# Mutations in a minibinder designed against DnrO

The target is the DnrO protein from Alphaproteobacteria.

Target sequence: MTALALCLVLGQPALAAGPHAHEGPTATTRPQLDHGKKWPTDDVLRRGMNDISLAMRQSLGPIHSNVFTSARYEALAARIQAQVDDVVGNCKLPEQADQQLHLVLEQIIDGAARMKSGTGRDEGAIKIVRALAQYGEYFDHAGWQPLKH

Starting binder sequence: NNNENELSEKGREMIRRFLRELHEKYKHLLSPQIRERIRRPIEEFLARLDGLDKEQAYAFQEYLVIALAKHLPEEAKKEALREYEEELEKIKAQ

Modelled complex:
């Protein structure tokens, strides 16, 4: 798109000063509420997110203390990816809720991949914690407890 | 050796070709809304692919294949997942 490329190339002062002000509904890939309300969840989604949250809760202490080994990062990443795969393949949400869920899941996948690679593993874990916080803000998940890190 | 997490140029091309061909092959079985919902993340991923390491690329590819296959009729879903598993082995061999 010529207009978009022009904005990026020229760095027009007004656009550069407010890229976060005019992107409209993109919200830089953050979720949105459903007219001020959280999106519905189903049992598959809640179980998968609970398992991801539990896995992170059990791991953050050792990660914070720098005693979490590469093998544990890889196992954690594999566990999280398996849960995301199960959620994506099996959850049954209304179309708009499903679209919003994918914004959160993409961040979790990226974080898990970073935990599995040899660089930025702790940053990958932080990304997942932040994505789980977004999940709790935008999705109606009874009993959801934010992680502390 | 320090490049163990880097995806080869051939591997990247195989991923691009596979995802585009998969979407093209099955898009007629998707509603127009789902078709666009699947197409857009695929193209966004492919646009970023050169900057991703192996683990990122494999993880997003798997995610996108499952997201597409979820919406297919059962027999097409089984076929798409089998095609992905076979292609993934070829990609990893690069």
């Amino acid at each position: 798109m010529t207009a978009l490329a022009l904005c990026l190339v020229l760095g027009q002062p007004a656009l550069a000063a407010g890229p976060h002000a005019h992107e409209g509904p993109t919200a830089t890939t953050r979720p949105q509420l459903d007219h001020g309300k959280k999106w519905p969840t189903d049992d598959v989604l809640r179980r998968g997110m609970n398992d991801i949250s539990l896995a992170m809760r059990q791991s953050l202490g050792p990660i914070h203390s720098n005693v979490f080994t590469s093998a544990r990062y890889e196992a954690l990443a594999a566990r999280i990816q398996a849960q995301v795969d199960d959620v994506v393949g099996n959850c049954k949400l209304p179309e708009q809720a499903d679209q919003q869920l994918h914004l959160v899941l993409e961040q979790i996948i990226d974080g898990a991949a970073r935990m599995k690679s040899g660089t930025g593993r702790d940053e990958g874990a932080i990304k997942i914690v932040r994505a789980l916080a977004q999940y709790g803000e935008y999705f109606d998940h009874a009993g959801w407890q934010p992680l502390k890190h | 050796n320090n490049n163990e997490n880097e995806l080869s140029e051939k591997g990247r091309e195989m991923i691009r070709r596979f995802l585009r061909e998969l979407h093209e092959k099955y898009k007629h079985l998707l509603s127009p809304q789902i078709r666009e919902r699947i197409r857009r993340p695929i193209e966004e991923f492919l646009a970023r692919l050169d900057g991703l390491d192996k683990e990122q690329a494999y993880a997003f590819q798997e995610y996108l294949v499952i997201a597409l296959a979820k919406h297919l009729p059962e027999e097409a879903k089984k076929e798409a997942l089998r095609e992905y598993e076979e292609e993934l082995e070829k990609i990893k061999a690069q």

All structures and binding outcomes described here are computational predictions, not experimental measurements.

## 1. Mutant Y63S

The mutation Y63S, in helix 3 of the binder, is strongly disfavored by the calculation. In the starting design, Y63 lies against the target's V84, V88, H102, L105, E106 and I109, and forms a hydrogen bond with H102. With serine in its place, the binder cannot be positioned reliably on the target. Serine keeps a hydroxyl group, but it is probably far too short to cover this largely nonpolar patch. The starting design is retained.

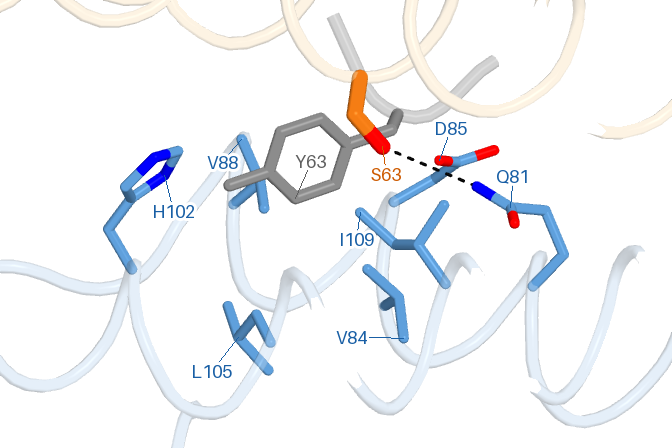
Y63S is shown with the old side chain in gray, the new one in orange and target residues, including V88, H102 and I109, in blue. Throughout, dashed lines are the polar contacts of just the one model drawn; some don't hold up in repeat predictions, and the text doesn't count them.

## 2. Mutant Q33N, Y63Q

Combining Q33N in helix 2 with Y63Q is strongly disfavored relative to the starting design. The binder's Q33 only grazes the target's E95, whereas Y63 is extensively engaged. The mutant has no dependable predicted binding mode, so its contacts cannot be assessed. Glutamine reaches further than serine but offers no aromatic face. Loss of the ring is the likelier cause, although Q33N may contribute. Neither mutation is kept.

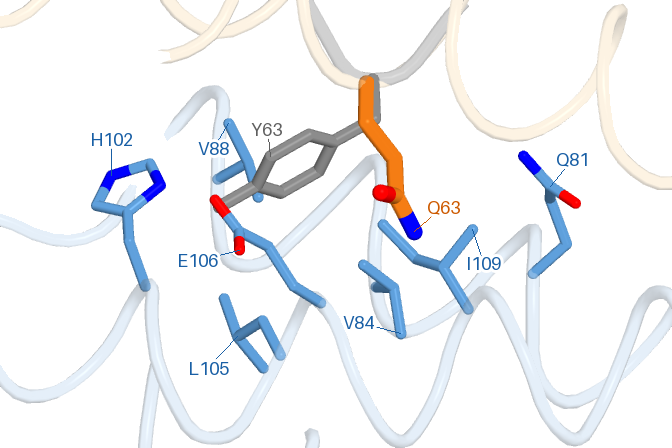
Y63Q is overlaid on the earlier design's pose, near the target's V88, H102, L105 and I109.

## 3. Mutant E55Q, F60Q

The calculation is indifferent to E55Q and F60Q, made together in helix 3. At binder position 55, a salt bridge to the target's K116 becomes a hydrogen bond, and contact with S117 is lost. F60 rests against the target's E106, I109 and D110. Its replacement still touches I109 and forms hydrogen bonds to D110 and the backbone of E106.

The binder also moves. Its R37, P41 and R48 gain contacts with the target's D98, H102 and E106, respectively, while R37 loses its salt bridge to the target's E95 and Q56 its hydrogen bond to the target's D110. Gains and losses appear to cancel, and the starting design stays.

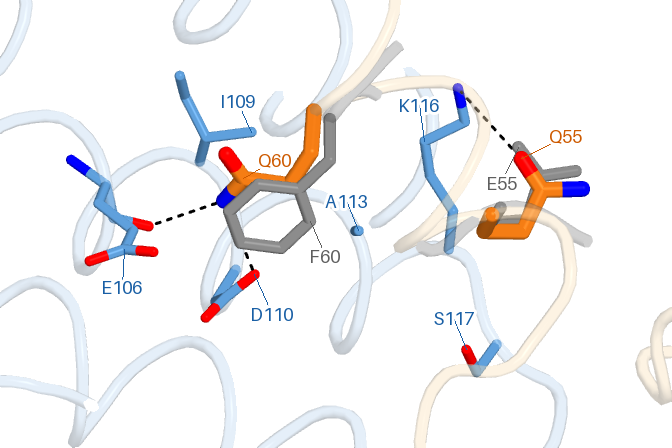
F60Q and E55Q are shown with the target's E106, I109, D110, A113, K116 and S117.

## 4. Mutant E55L, F60Y

The pair E55L and F60Y is disfavored against the starting design. Leucine preserves the contacts with the target's A113, K116 and S117, but cannot form the salt bridge to K116. Tyrosine meets the same target residues as F60, with no hydrogen bond to the target to offset any burial of its hydroxyl. Either change could be responsible, and a new contact between the binder's K70 and the target's G89 does not rescue the mutant. Both mutations are dropped.

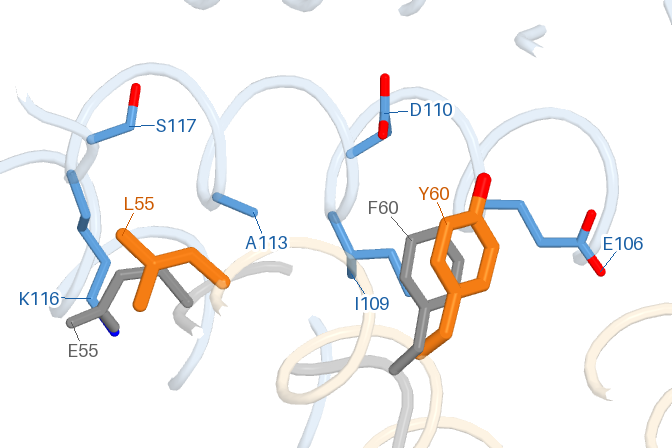
F60Y and E55L are shown beside the target stretch that includes E106, I109, D110 and K116.

## 5. Mutant Y63W

Y63W is strongly disfavored by the calculation. Tryptophan still touches the target's V88, H102 and I109, but loses V84, L105, E106 and the hydrogen bond to H102. The binder is displaced, and its E55 parts from the target's S117. Since both smaller and larger replacements fare badly, the site seems to require the particular shape and hydroxyl position of tyrosine. The starting design remains the best design so far.

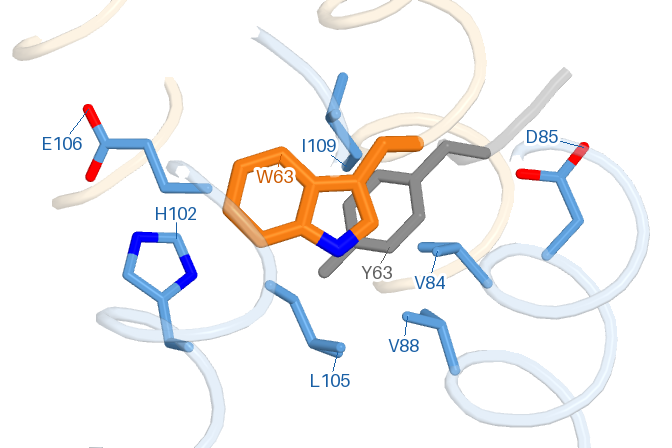
Y63W is shown among the target's V84, V88, H102, L105, E106 and I109.

## 6. Mutant E44D

The calculation favors E44D, which shortens an acidic side chain in helix 2. Neither glutamate nor aspartate makes a persistent contact with the target here. The binder settles differently, with its K70 reaching the target's G89 and its E55 leaving the target's S117, but these contacts do not explain the gain. E44D is carried forward in the best design so far.

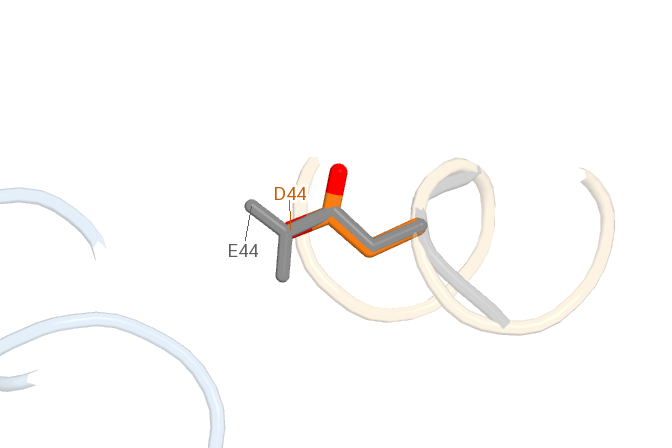
E44D is shown with the old binder overlaid on the new pose and no target residue near enough to draw.

## 7. Mutant P41Y

Added to the E44D design, P41Y is also favored. Proline at this helix 2 position has no lasting contact with the target, whereas tyrosine reaches the target's H102. As the binder adjusts, its R37 meets the target's Q99, its R48 forms a salt bridge with the target's E106, and its K70 touches the target's V88. The gain plausibly comes from this broader interface, and removing a proline may also relax the helix. P41Y joins the best design so far.

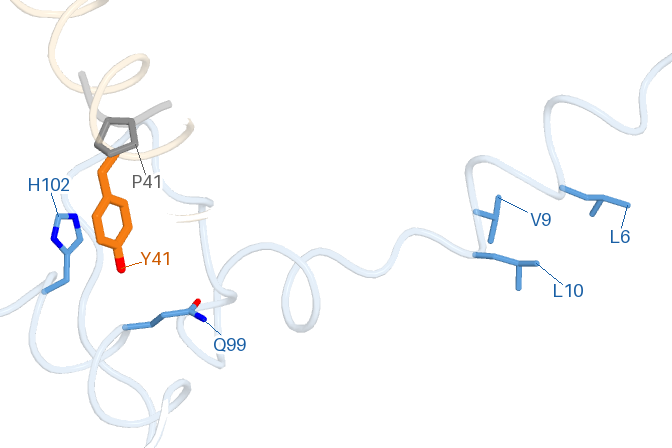
P41Y is shown with the target's L6, V9, L10, Q99 and H102.

## 8. Mutant Q56D

Q56D, in helix 3, is strongly disfavored compared with the best design so far. The binder's Q56 forms a hydrogen bond with the target's D110 and leans on A113. Aspartate keeps the A113 contact but replaces a hydrogen bond donor with a negative charge beside the negative D110. The lost bond and the added repulsion probably account for the penalty, and Q56 is retained.

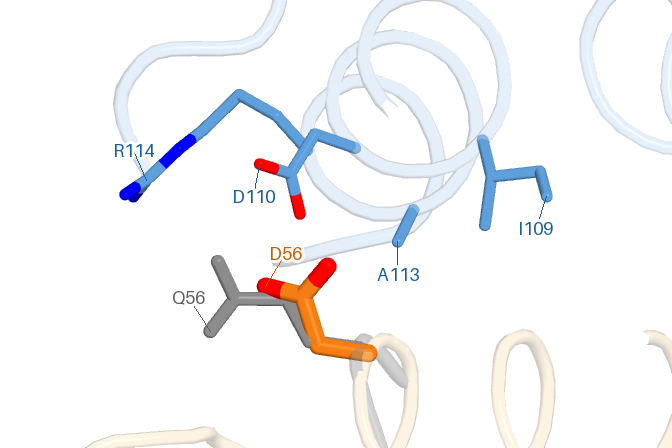
Q56D is shown with the target's I109, D110, A113 and R114.

## 9. Mutant N5D

N5D, in a loop near the binder's N-terminus, is neither favored nor disfavored. N5 touches the target's S117 and forms a hydrogen bond with its backbone, while aspartate only brushes the neighboring G118. This peripheral interaction apparently contributes little to predicted binding. The mutation is not adopted.

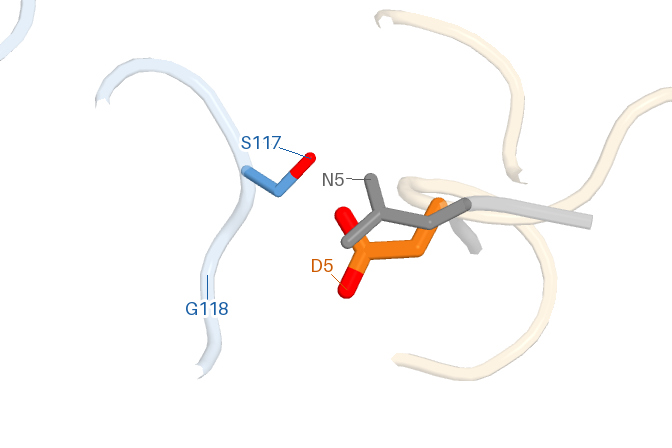
N5D is shown next to the target's S117 and G118.

## 10. Mutant E55M, A67W

Together, the helix 3 mutations E55M and A67W are favored by the calculation. Methionine gives up the salt bridge to the target's K116 but still lies along that residue and A113. The binder's A67 scarcely reaches the target's V88, whereas tryptophan rests against it and forms a hydrogen bond with D98. Elsewhere, the binder's Y63 loses contact with the target's L105.

Tryptophan suits a spot where a nonpolar side chain neighbors an acid, since its ring can cover one while its NH bonds to the other. The gain cannot be assigned to either mutation alone, however. Both enter the best design so far.

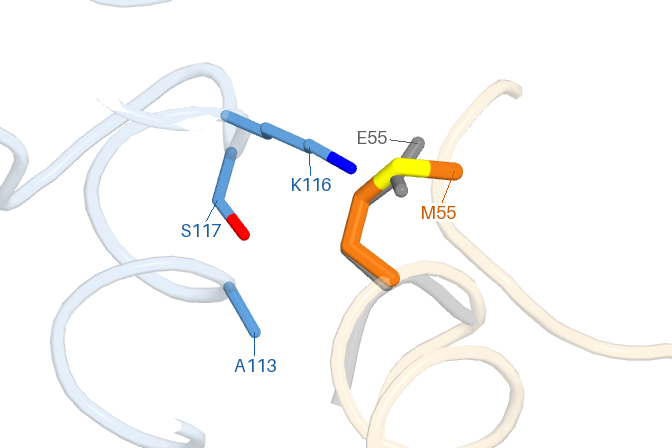
E55M is shown with the target's A113, K116 and S117.

## 11. Mutant E62G

E62G, in helix 3, leaves the calculated outcome essentially unchanged. The binder's E62 touches the target's D85, bringing negative charges together. Glycine removes both the repulsion and the contact, and it is also a poor helix former. These effects may offset one another, or the position may simply matter little. E62 stays.

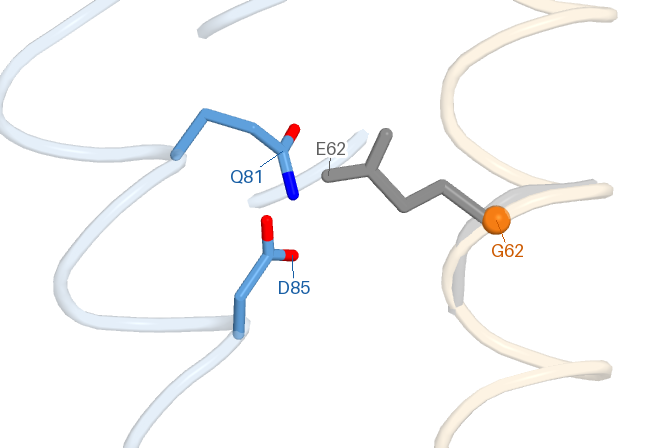
E62G is shown with the target's Q81 and D85.

## 12. Mutant R37N, Y41H

The calculation strongly disfavors the helix 2 combination R37N and Y41H. Asparagine keeps the contact of R37 with the target's Q99 but loses its salt bridge to D98. Histidine leaves the target's H102, where Y41 sits, and forms a hydrogen bond with E106.

Along helix 3, the binder's M55, Q56 and K70 lose interactions with the target's A113, D110 and V88, respectively. In exchange, its S31 and I34 reach the target's E95, and its Y63 reaches the target's V84. The disruption thus spreads well beyond the mutated sites, possibly because helix 2 loses its charged anchor. Neither mutation is kept.

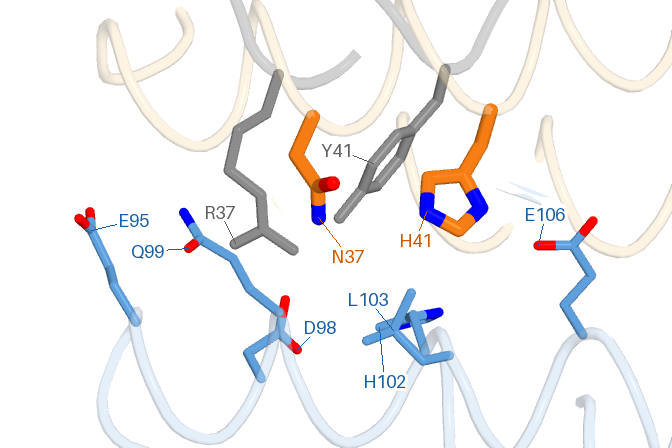
Y41H and R37N are shown with target residues including D98, Q99, H102 and E106.

## 13. Mutant Y41H, W67F

Pairing Y41H with W67F is neutral relative to the best design so far. Histidine again bonds to the target's E106, and also to the backbone of the target's E23. Phenylalanine touches the target's H102 in place of the tryptophan contacts with V88 and D98. The binder's K70 loses its salt bridge to the target's D98, but its R37 engages that residue further and its Y63 gains a hydrogen bond to the target's E106.

Tolerance of H41 here points toward R37N as the main liability in the previous mutant, although W67F makes the comparison imperfect. Y41 and W67 are retained.

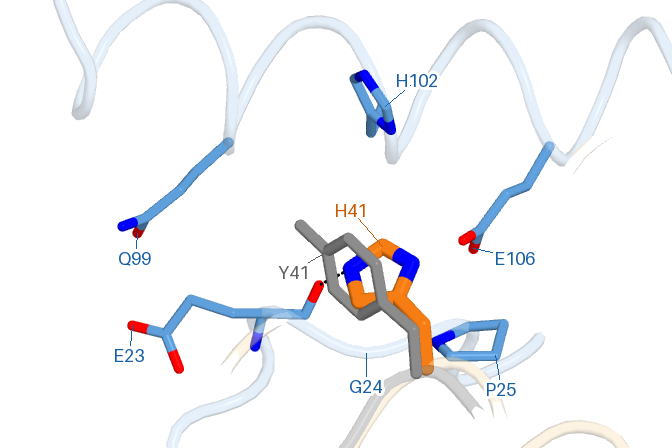
Y41H is shown with target residues including E23, Q99, H102 and E106.

## 14. Mutant E62R

The charge reversal E62R makes no appreciable difference to the calculation. Arginine turns the repulsion with the target's D85 into a salt bridge and also touches Q81. As glycine is equally neutral, this position seems to have little influence, perhaps because water screens the charges. The mutation is not carried forward.

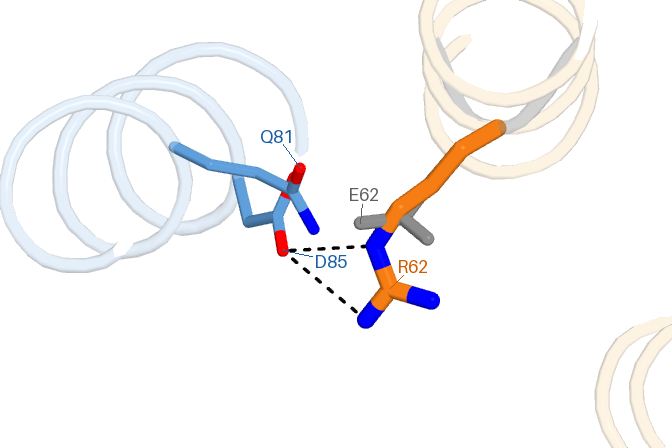
E62R is shown with the target's Q81 and D85.

## 15. Mutant F60H, E62R

With F60H added to E62R, the calculation still shows no preference over the best design so far. Histidine keeps the contacts of F60 with the target's E106 and I109 and forms a hydrogen bond with D110. R62 again pairs with the target's D85, and the binder's Y63 regains the target's L105. Since E62R alone is neutral, histidine appears to be a fair substitute at position 60, perhaps trading nonpolar contact for polar bonding. Neither mutation is adopted.

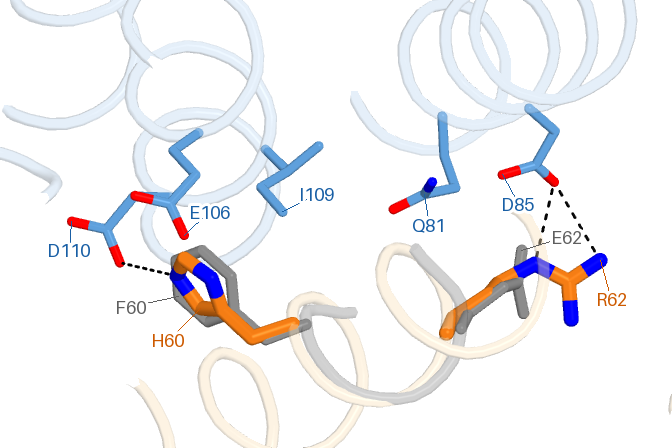
F60H and E62R are shown with the target's Q81, D85, E106, I109 and D110.

## 16. Mutant M55L

M55L is neither favored nor disfavored. Leucine keeps the contact with the target's K116 and exchanges A113 for S117, while the binder's D53 loses its hydrogen bond to the target's S117. This tolerance hints that F60Y contributes to the penalty in mutant 4, though the background there differs. M55 remains.

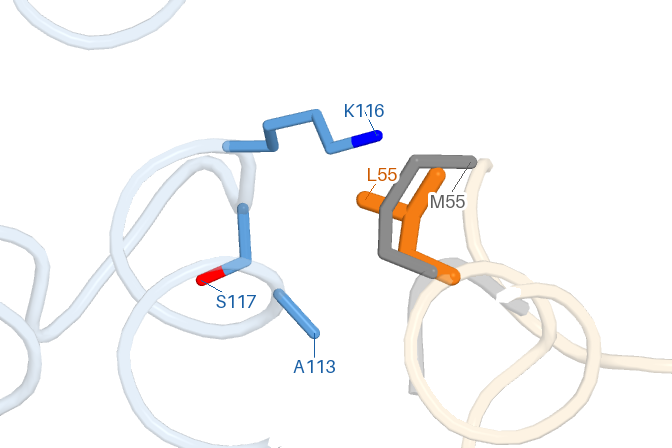
M55L is shown with the target's A113, K116 and S117.

## 17. Mutant D44V

The calculation treats D44V as about equal to the best design so far. Neither aspartate nor valine holds a contact with the target. The benefit of E44D therefore seems not to depend on a negative charge at binder position 44, and its origin remains unexplained. D44 is kept.

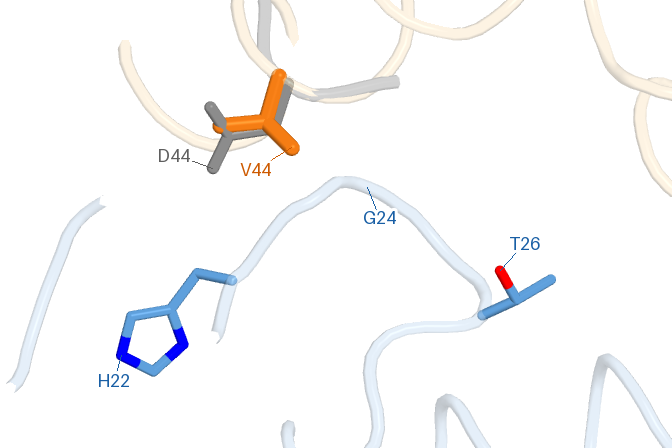
D44V is shown with the target's H22, G24 and T26.

## The final design and what DnrO wants from a binder

The best design overall is mutant 10, which carries P41Y, E44D, E55M and A67W. It is strongly favored over the starting design, and its interface is predicted with confidence.

Final binder sequence: NNNENELSEKGREMIRRFLRELHEKYKHLLSPQIRERIRRYIEDFLARLDGLDKMQAYAFQEYLVIWLAKHLPEEAKKEALREYEEELEKIKAQ

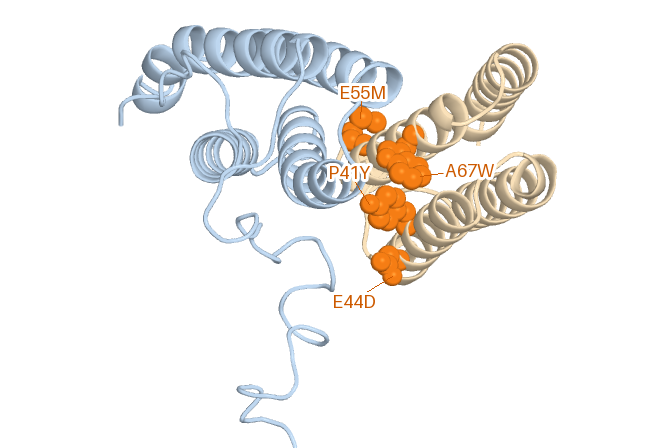
The final complex is shown with the target in pale blue, the binder in pale orange and the side chains that differ from the start as orange spheres.

The predictions favor a binder whose helix 3 covers the target's V88, H102 and I109, with tyrosine at position 63 forming a hydrogen bond to H102. They also favor a neutral hydrogen bond donor, Q56, facing the target's D110. Helix 2 adds a ring at position 41 and the long, positive R37, which joins the binder's K70 in pairing with the target's D98. Tryptophan at binder position 67 spans the target's V88 and D98 and is favored together with M55, although mutants with F67 or L55 do about as well.

Binder position 60 accepts phenylalanine or, in the combinations tried, a polar side chain that bonds to the target's D110. Positions 5 and 62 appear permissive, and position 44 does equally well with aspartate or valine. The changes the predictions most clearly argue against are replacing Y63 and placing an acid at position 56. On less direct evidence, they also discourage giving up R37 or putting tyrosine at position 60.